Q: The target is NADH-quinone oxidoreductase subunit C from Chloroflexota, with this sequence: MTTRGTSNGEAEPSGQGGKAAPAKRHEPEVPRAAVALPAEGVVLAERLSETLDSHDIEFGAAIDEVVCTVPADRLIDICQQLKDDPEFGFTYLRLLTVVDYLEQDGEFEVVYHLFSLANHHKMVVKTRIPERGASLPSVTGVWRGADWYEREMHDLFGVVFDGHPDLSPLVLPDDFEGFPGRKSYPLNDYGEW

The starting design is a 63-residue minibinder: MDGFTLDQKYYLLKADYIDYRKLLILHIDNGSSDYVVKMYARRFRRAKREYLKVKKIYDKANQ

The predicted pose of the binder on its target:
């Protein structure tokens, strides 16, 4: 996961070869200003490391947020603790997305952006699942707001969220074929919806 | 957002804007499908508009 907004790397990597490989057709404009992990994020990372059973959790940072990469079988327990522990109080699931690493690693990465209104903290939880039998436990039992996101990611990528009450199609037409979130999906689809 | 104070609206909409910006950057840098990049671009633009609206009100109230 990257949230690119750093100015510090911009001056160094000049002079990339002049002939562009065939690039993605159209990239939207997005600001990439540099952001350092704030002091409260460093404290949060230390408290998470001390408070969670963290022997199999990888801690990191993505620009301005703590990132916890957790095994899929620890996802529910960790998410529940992040929500229920008053020190953390992550009662809001802001966003959920899936990143396609199928060609590189044969995996999807599922990314959860969490927010604590009470403590004014934000963080990211990540987990990896293999393409074959691509499934995760649903976090709708932790955050009801996950309902829509999980249906969306199921539609777009084909990831199954075990225990979700209803994974019927949400954002795609009922007769849509394939998973348009995957990198392998054709770029120009004349069945535009 | 009814029932939220101006401060709470400001922080929640700021978090949305920042989060959608990060997701868009992530998917661009990863070379994600055109569908996904376009989807998050639309959501980012909407989140940015809503944040800038509340920021204007917030900044005026905190002069």
């Amino acid at each position: 996961m990257t949230t690119r907004g750093t100015s510090n790397g911009e001056a160094e990597p000049s002079g990339q070869g002049g002939k562009a490989a065939p690039a993605k057709r159209h990239e939207p404009e997005v600001p990439r200003a540099a952001v350092a992990l704030p002091a409260e994020g460093v404290v949060l990372a230390e408290r998470l490391s001390e408070t969670l059973d963290s022997h199999d959790i990888e801690f990191g940072a993505a620009i301005d947020e703590v990132v916890c990469t957790v095994p899929a079988d620890r996802l529910i327990d960790i998410c529940q603790q992040l929500k229920d522990d008053p020190e953390f109080g992550f009662t809001y699931l802001r966003l959920l997305t899936v990143v396609d690493y199928l060609e590189q690693d044969g995996e999807f990465e599922v990314v959860y952006h969490l927010f604590s209104l009470a403590n004014h903290h934000k963080m990211v939880v990540k987990t990896r699942i293999p393409e074959r039998g691509a499934s995760l436990p649903s976090v709708t039992g932790v955050w009801r707001g996950a309902d829509w996101y999980e249906r969306e990611m199921h539609d777009l990528f084909g990831v199954v969220f075990d225990g979700h009450p209803d994974l019927s199609p949400l954002v795609l037409p009922d007769d849509f074929e394939g998973f348009p979130g995957r990198k392998s999906y054709p770029l120009n689809d004349y069945g535009e919806w | 957002m009814d029932g939220f104070t101006l401060d709470q609206k400001y922080y929640l909409l700021k978090a949305d804007y920042i989060d959608y910006r990060k997701l868009l950057i992530l998917h661009i840098d990863n070379g994600s499908s055109d569908y996904v990049v376009k989807m998050y671009a639309r959501r980012f633009r909407r989140a940015k508009r809503e944040y800038l609206k509340v920021k204007k009100i917030y900044d005026k109230a905190n002069q």

Where do they meet?

A: The binder uses two helices and the loop between them. Its first helix lies across the target's strand residues L95, T97, V99 and F115, and forms salt bridges with the target's R94, D64 and E65. The connecting loop meets the target backbone at P180 and G181, and the second helix covers the target's helical residues E152, L156 and F157. All structures here are predicted, and every verdict on binding is computed from them, not measured.

Q: Each round edits the best design so far, the parent. What happens with Y20→S/D34→Q?

A: The pair is predicted to be deleterious and is dropped. In the first helix, Y20 rests against the target's L95, which the small serine hardly reaches. In the second, position 34 only brushes the target before and after. The binder shifts, and its L23 leaves the target's T97. Lost hydrophobic packing is a plausible cause, though the two replacements cannot be separated.

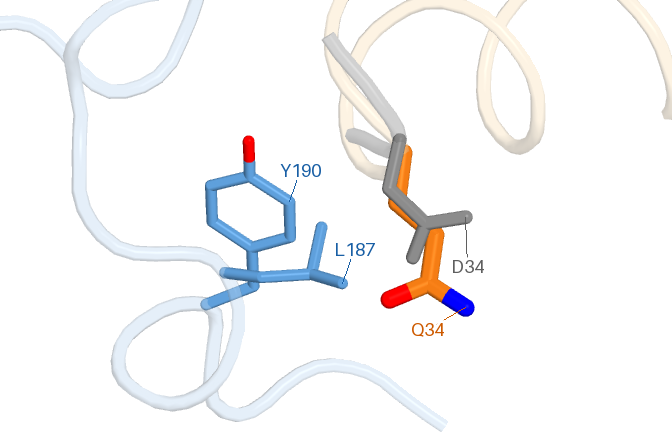
D34→Q, with the old side chain in gray, the new one in orange and the target's L187 and Y190 in blue. Here and below, any dashes link polar atoms that lie close in one sampled model; a bond that most other predictions lack is treated as absent in the text.

Q: And Y20→V alone?

A: That is predicted to be neutral, so the parent stays. Valine still packs against the target's L95, although the binder's D19 no longer does. This suggests that a modest hydrophobic group can stand in for the aromatic ring.

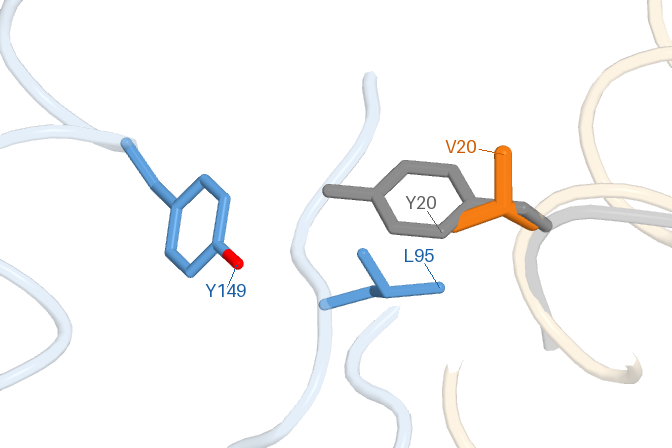
Y20→V beside the target's L95 and Y149.

Q: What about Y40→P/F44→Q, in the second helix?

A: By the model, this design is far less likely to bind. Y40's hydrogen bond to the target's T97 disappears, as does F44's faint contact with the target's E29. The pose moves, and the binder's M39 comes off the target's L156. Proline lacks the backbone NH that a helix needs and may distort it, but its share of the damage is not isolated.

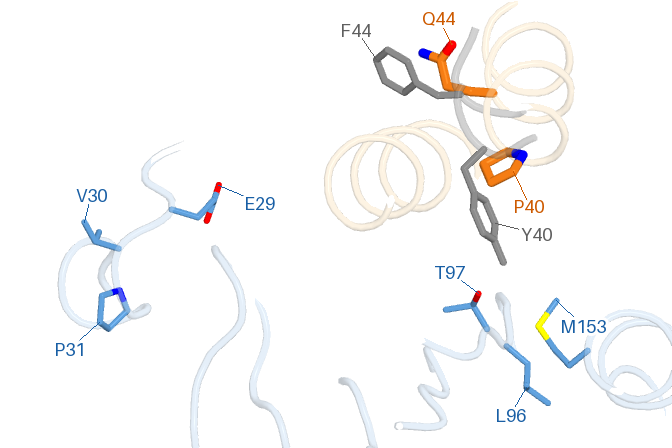
Y40→P/F44→Q with target residues including E29, T97 and M153.

Q: How does D34→K fare?

A: It is predicted to be beneficial and becomes the parent. The aspartate grazes the target's L187, while the lysine has no stable partner. The binder resettles: its F4, Y11 and L12 gain packing on the target's Y92, F115 and R94 respectively, while L12 and L23 give up other contacts. Reversing the charge near the target's D189 may help, but no direct contact shows this.

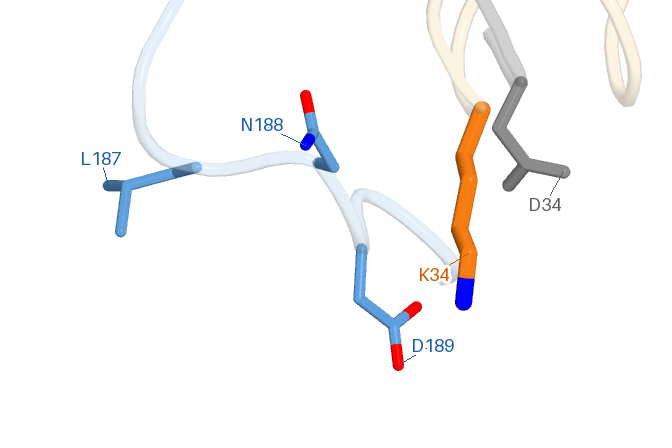
D34→K near the target's L187, N188 and D189.

Q: What does S33→E do in the connecting loop?

A: The prediction is strongly deleterious, and serine stays. It hydrogen-bonds to the target backbone at P180 and G181, whereas glutamate only skims that loop. The binder's Y35 also loses its packing on the target's P180. A long, charged side chain seems ill suited to such a close approach.

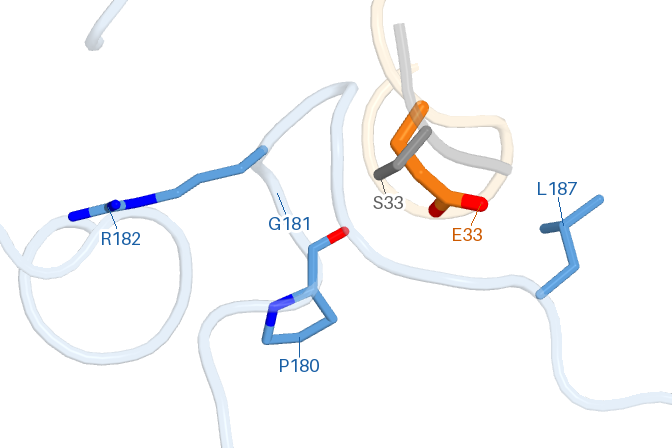
S33→E with the target's P180, G181, R182 and L187.

Q: And F4→L/R43→K?

A: The model makes this pair less likely to bind, so neither is kept. Near the binder's N terminus, F4 packs against the target's Y92 and L117, which leucine scarcely meets. In the second helix, lysine preserves R43's salt bridge to the target's E152 but loses its packing on W148. Either loss could matter.

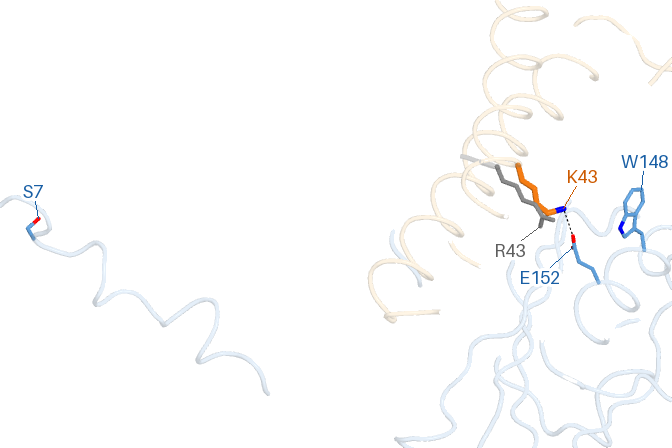
R43→K with the target's S7, W148 and E152.

Q: What comes of L26→V, in the first helix?

A: It is predicted to be deleterious and is set aside. Leucine lightly touches the target's V99 and Y101, while valine packs on V99, and the shifted pose adds contacts elsewhere. The contacts therefore do not explain the result. Valine's lower preference for helices is one possibility.

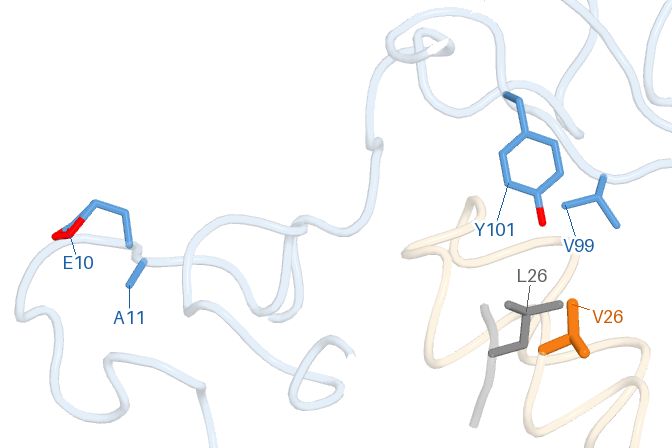
L26→V with target residues including V99 and Y101.

Q: How about L26→N/R46→D?

A: Binding is less likely by the model, and the parent stands. Asparagine gives up leucine's light contact, and position 46, in the second helix, has no lasting partner either way. The binder's N30 loses hydrogen bonds to the target's Q104 and D100 backbone. Asparagine, a poor helix former, may unsettle this stretch, though the aspartate could contribute.

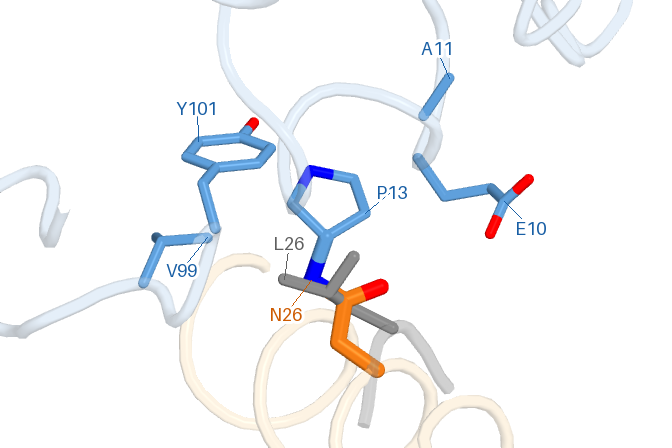
L26→N with target residues including V99 and Y101.

Q: What happens with G31→I, in the connecting loop?

A: It is predicted to be highly deleterious, so glycine remains. Both residues merely graze the target's K183, yet the pose changes and the binder's D16 loses its salt bridge to the target's R94. Glycine can adopt backbone angles that isoleucine cannot, so the turn may need it to position the helices.

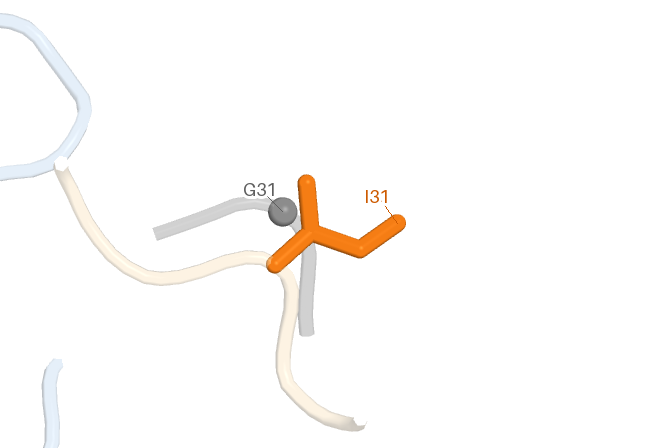
G31→I, with no target residue close enough to be drawn.

Q: And A15→E, in the first helix?

A: This replacement is predicted to be deleterious and is discarded. Alanine sits at the edge of the target's R94 and K122, and glutamate forms a salt bridge with K122. However, the binder shifts, separating its F4 from the target's Y92 and its L12 from the target's R94. The new charge pair apparently fails to repay what is lost elsewhere.

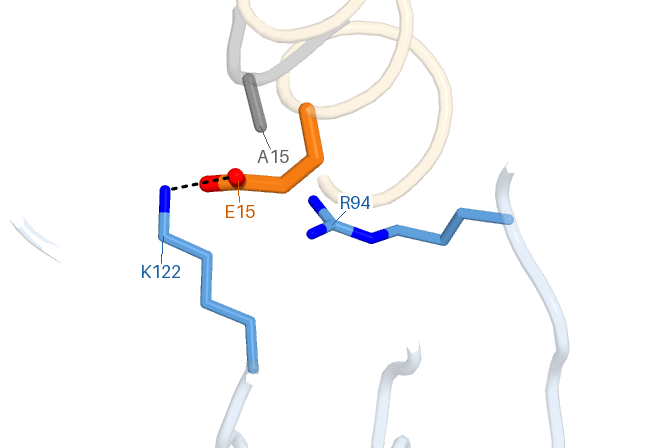
A15→E beside the target's R94 and K122.

Q: What does R46→T do?

A: The prediction is neutral, and the parent is unchanged. Although the pose moves, neither arginine nor threonine holds a contact with the target, which fits a position outside the working interface.

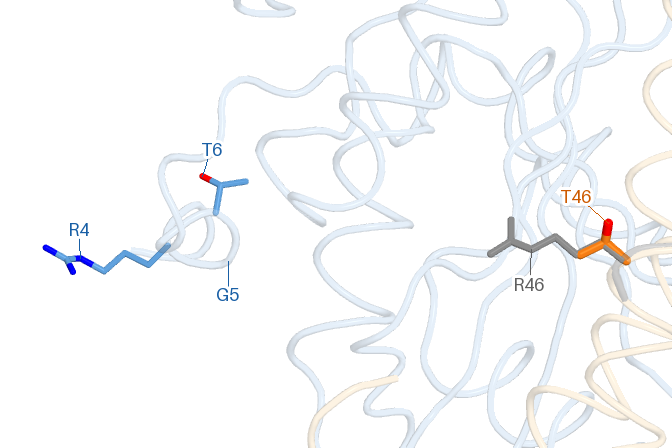
R46→T with the target's R4, G5 and T6.

Q: What about S33→T/V36→I?

A: The design is more likely to bind, by the model, and both replacements carry forward. Threonine keeps the loop's hydrogen bond to the target's P180 backbone, though not the one to G181. In the second helix, isoleucine packs on the target's F157 and G181, as valine does. The binder's Y35 gains the target's L172, while its R43 leaves the target's W148. Slightly larger side chains may fill this region better, but neither can take the credit alone.

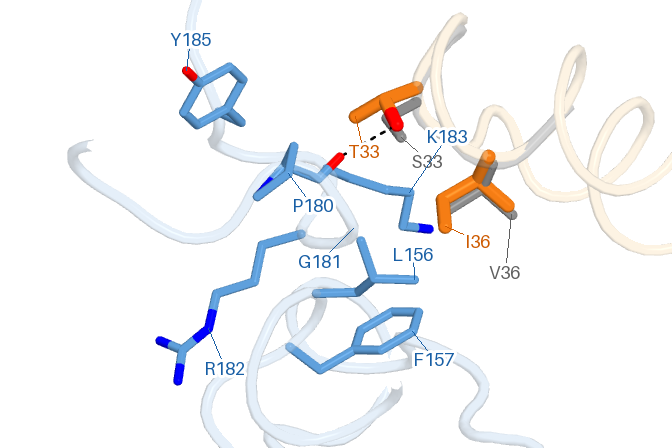
S33→T/V36→I with target residues including F157, P180 and G181.

Q: How does Y20→M compare?

A: It is predicted to be neutral, so tyrosine stays. Methionine lies against the target's L95 just as tyrosine and valine do, which supports the idea that hydrophobic contact matters more here than exact shape.

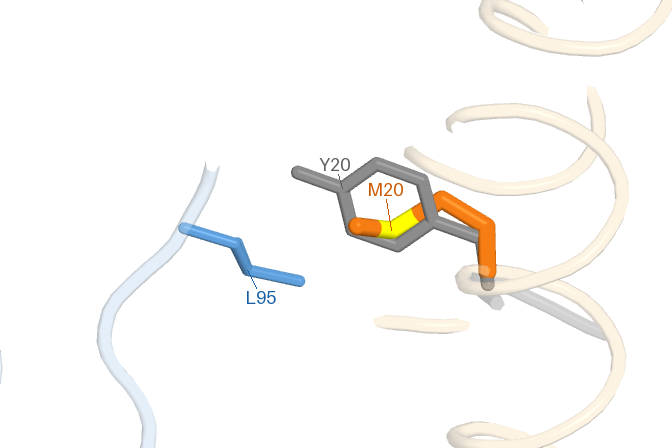
Y20→M beside the target's L95.

Q: And Y40→E?

A: The model finds it deleterious, and it is not kept. In this parent, tyrosine makes only glancing contact with the target's T97 and M153, and glutamate has no steady contact at all. Putting a charge beside this uncharged patch, without a partner, is probably costly.

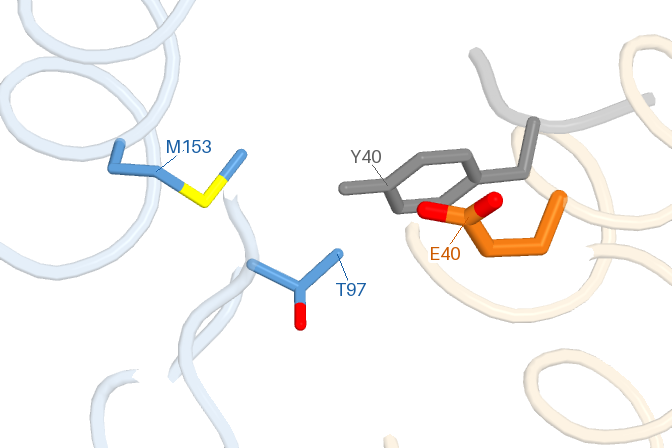
Y40→E with the target's T97 and M153.

Q: What comes of L12→V, in the first helix?

A: This one is predicted to be beneficial and joins the parent. Valine retains leucine's packing on the target's Y92 and F115 but lets go of R94. The binder's A15 now packs on that arginine, and its Q8 gains packing and a hydrogen bond to the backbone at the target's L117. A few other contacts lapse, but the shorter side chain may let its neighbors settle closer.

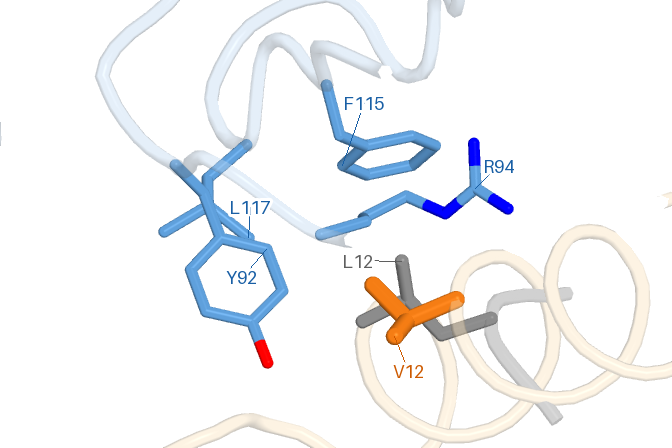
L12→V among the target's Y92, R94, F115 and L117.

Q: How about M1→F/F4→L, at the N terminus?

A: The pair is less likely to bind, by the model, and is dropped. Position 1 only brushes the target's Y92 with either residue. Leucine at 4 keeps the target's L117 but loses Y92, and the binder's Q8 loses its hydrogen bond. Both rounds containing F4→L point toward a role for the ring, though neither isolates it.

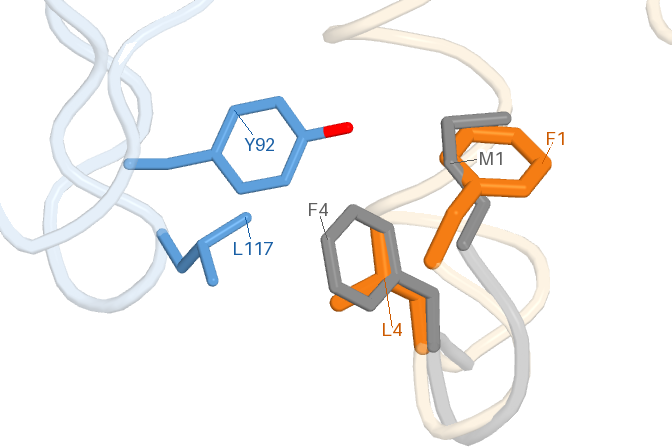
M1→F/F4→L near the target's Y92 and L117, with the old binder laid onto the new pose.

Q: What happens with R43→Y?

A: It comes out neutral in the prediction, so arginine stays. Tyrosine trades the salt bridge with the target's E152 for a hydrogen bond and packing on the same residue. As the pose shifts, the second helix gains packing and the first loses salt bridges, changes that may offset each other.

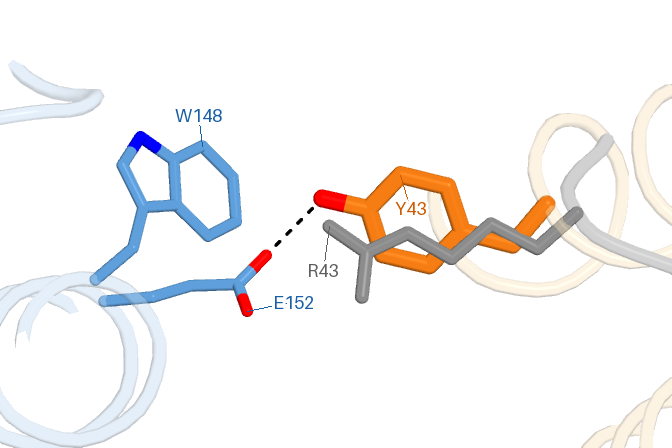
R43→Y with the target's W148 and E152.

Q: And F4→G?

A: It is predicted to be severely deleterious and is rejected. Glycine has no side chain to replace the ring's packing on the target's Y92 and L117. The binder shifts, and its Q8, Y11 and V12 also lose contacts, suggesting that F4 anchors this end of the interface.

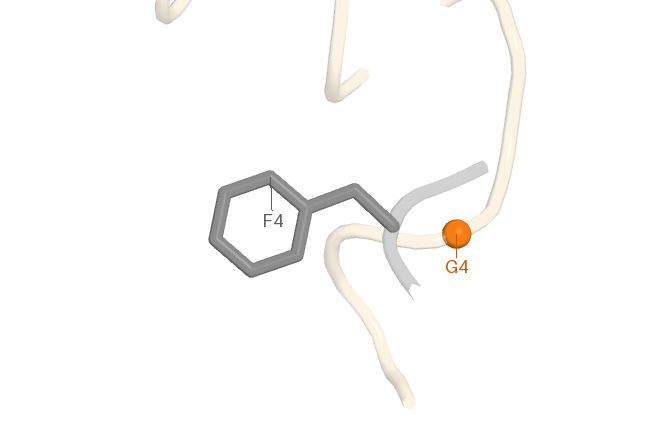
F4→G, with the old binder laid onto the new pose and no target residue close enough to be drawn.

Q: Which design is best overall?

A: The one carrying L12→V/S33→T/D34→K/V36→I. By the model, it is far more likely to bind than the start, and its interface is predicted with confidence. Its sequence is: MDGFTLDQKYYVLKADYIDYRKLLILHIDNGSTKYIVKMYARRFRRAKREYLKVKKIYDKANQ

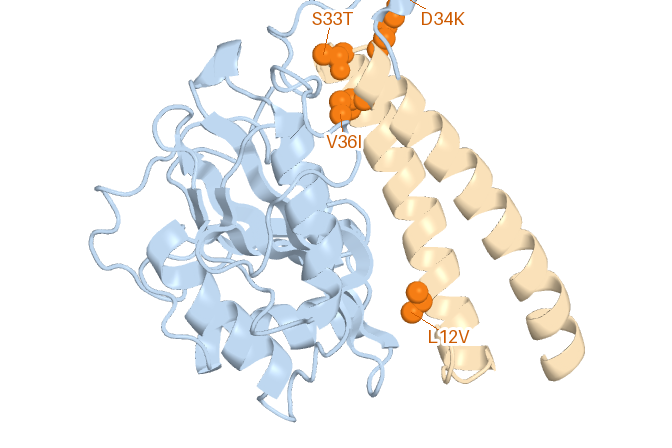
The final complex, with the target in pale blue, the binder in pale orange and side chains that differ from the start as orange spheres.

Q: What does this target want from a binder?

A: The predictions favor hydrophobic cover for the target's Y92, F115 and L117, supplied by the binder's aromatic F4 and Y11 and compact V12. Further along, the best design keeps a small A15, acidic D16 and D19 facing the target's R94, and basic K22 facing the target's D64 and E65. Its N30 hydrogen-bonds to the target's D100, Q104 and K183, although no round tests these charged and polar binder residues. Binder position 20 accepts tyrosine, valine or methionine against the target's L95, and leucine is preferred at binder position 26.

Around the binder's turn, the predictions favor glycine at 31, a small hydroxyl side chain at 33 for the target's P180 backbone, and lysine over aspartate at 34. The binder's hydrophobic Y35, I36 and M39 cover the target's L156 and F157, while either arginine or tyrosine at 43 can engage the target's E152.

They disfavor stripping the side chain from binder position 4, putting isoleucine in place of the turn's glycine, placing glutamate at 15, 33 or 40, and probably introducing proline into the second helix.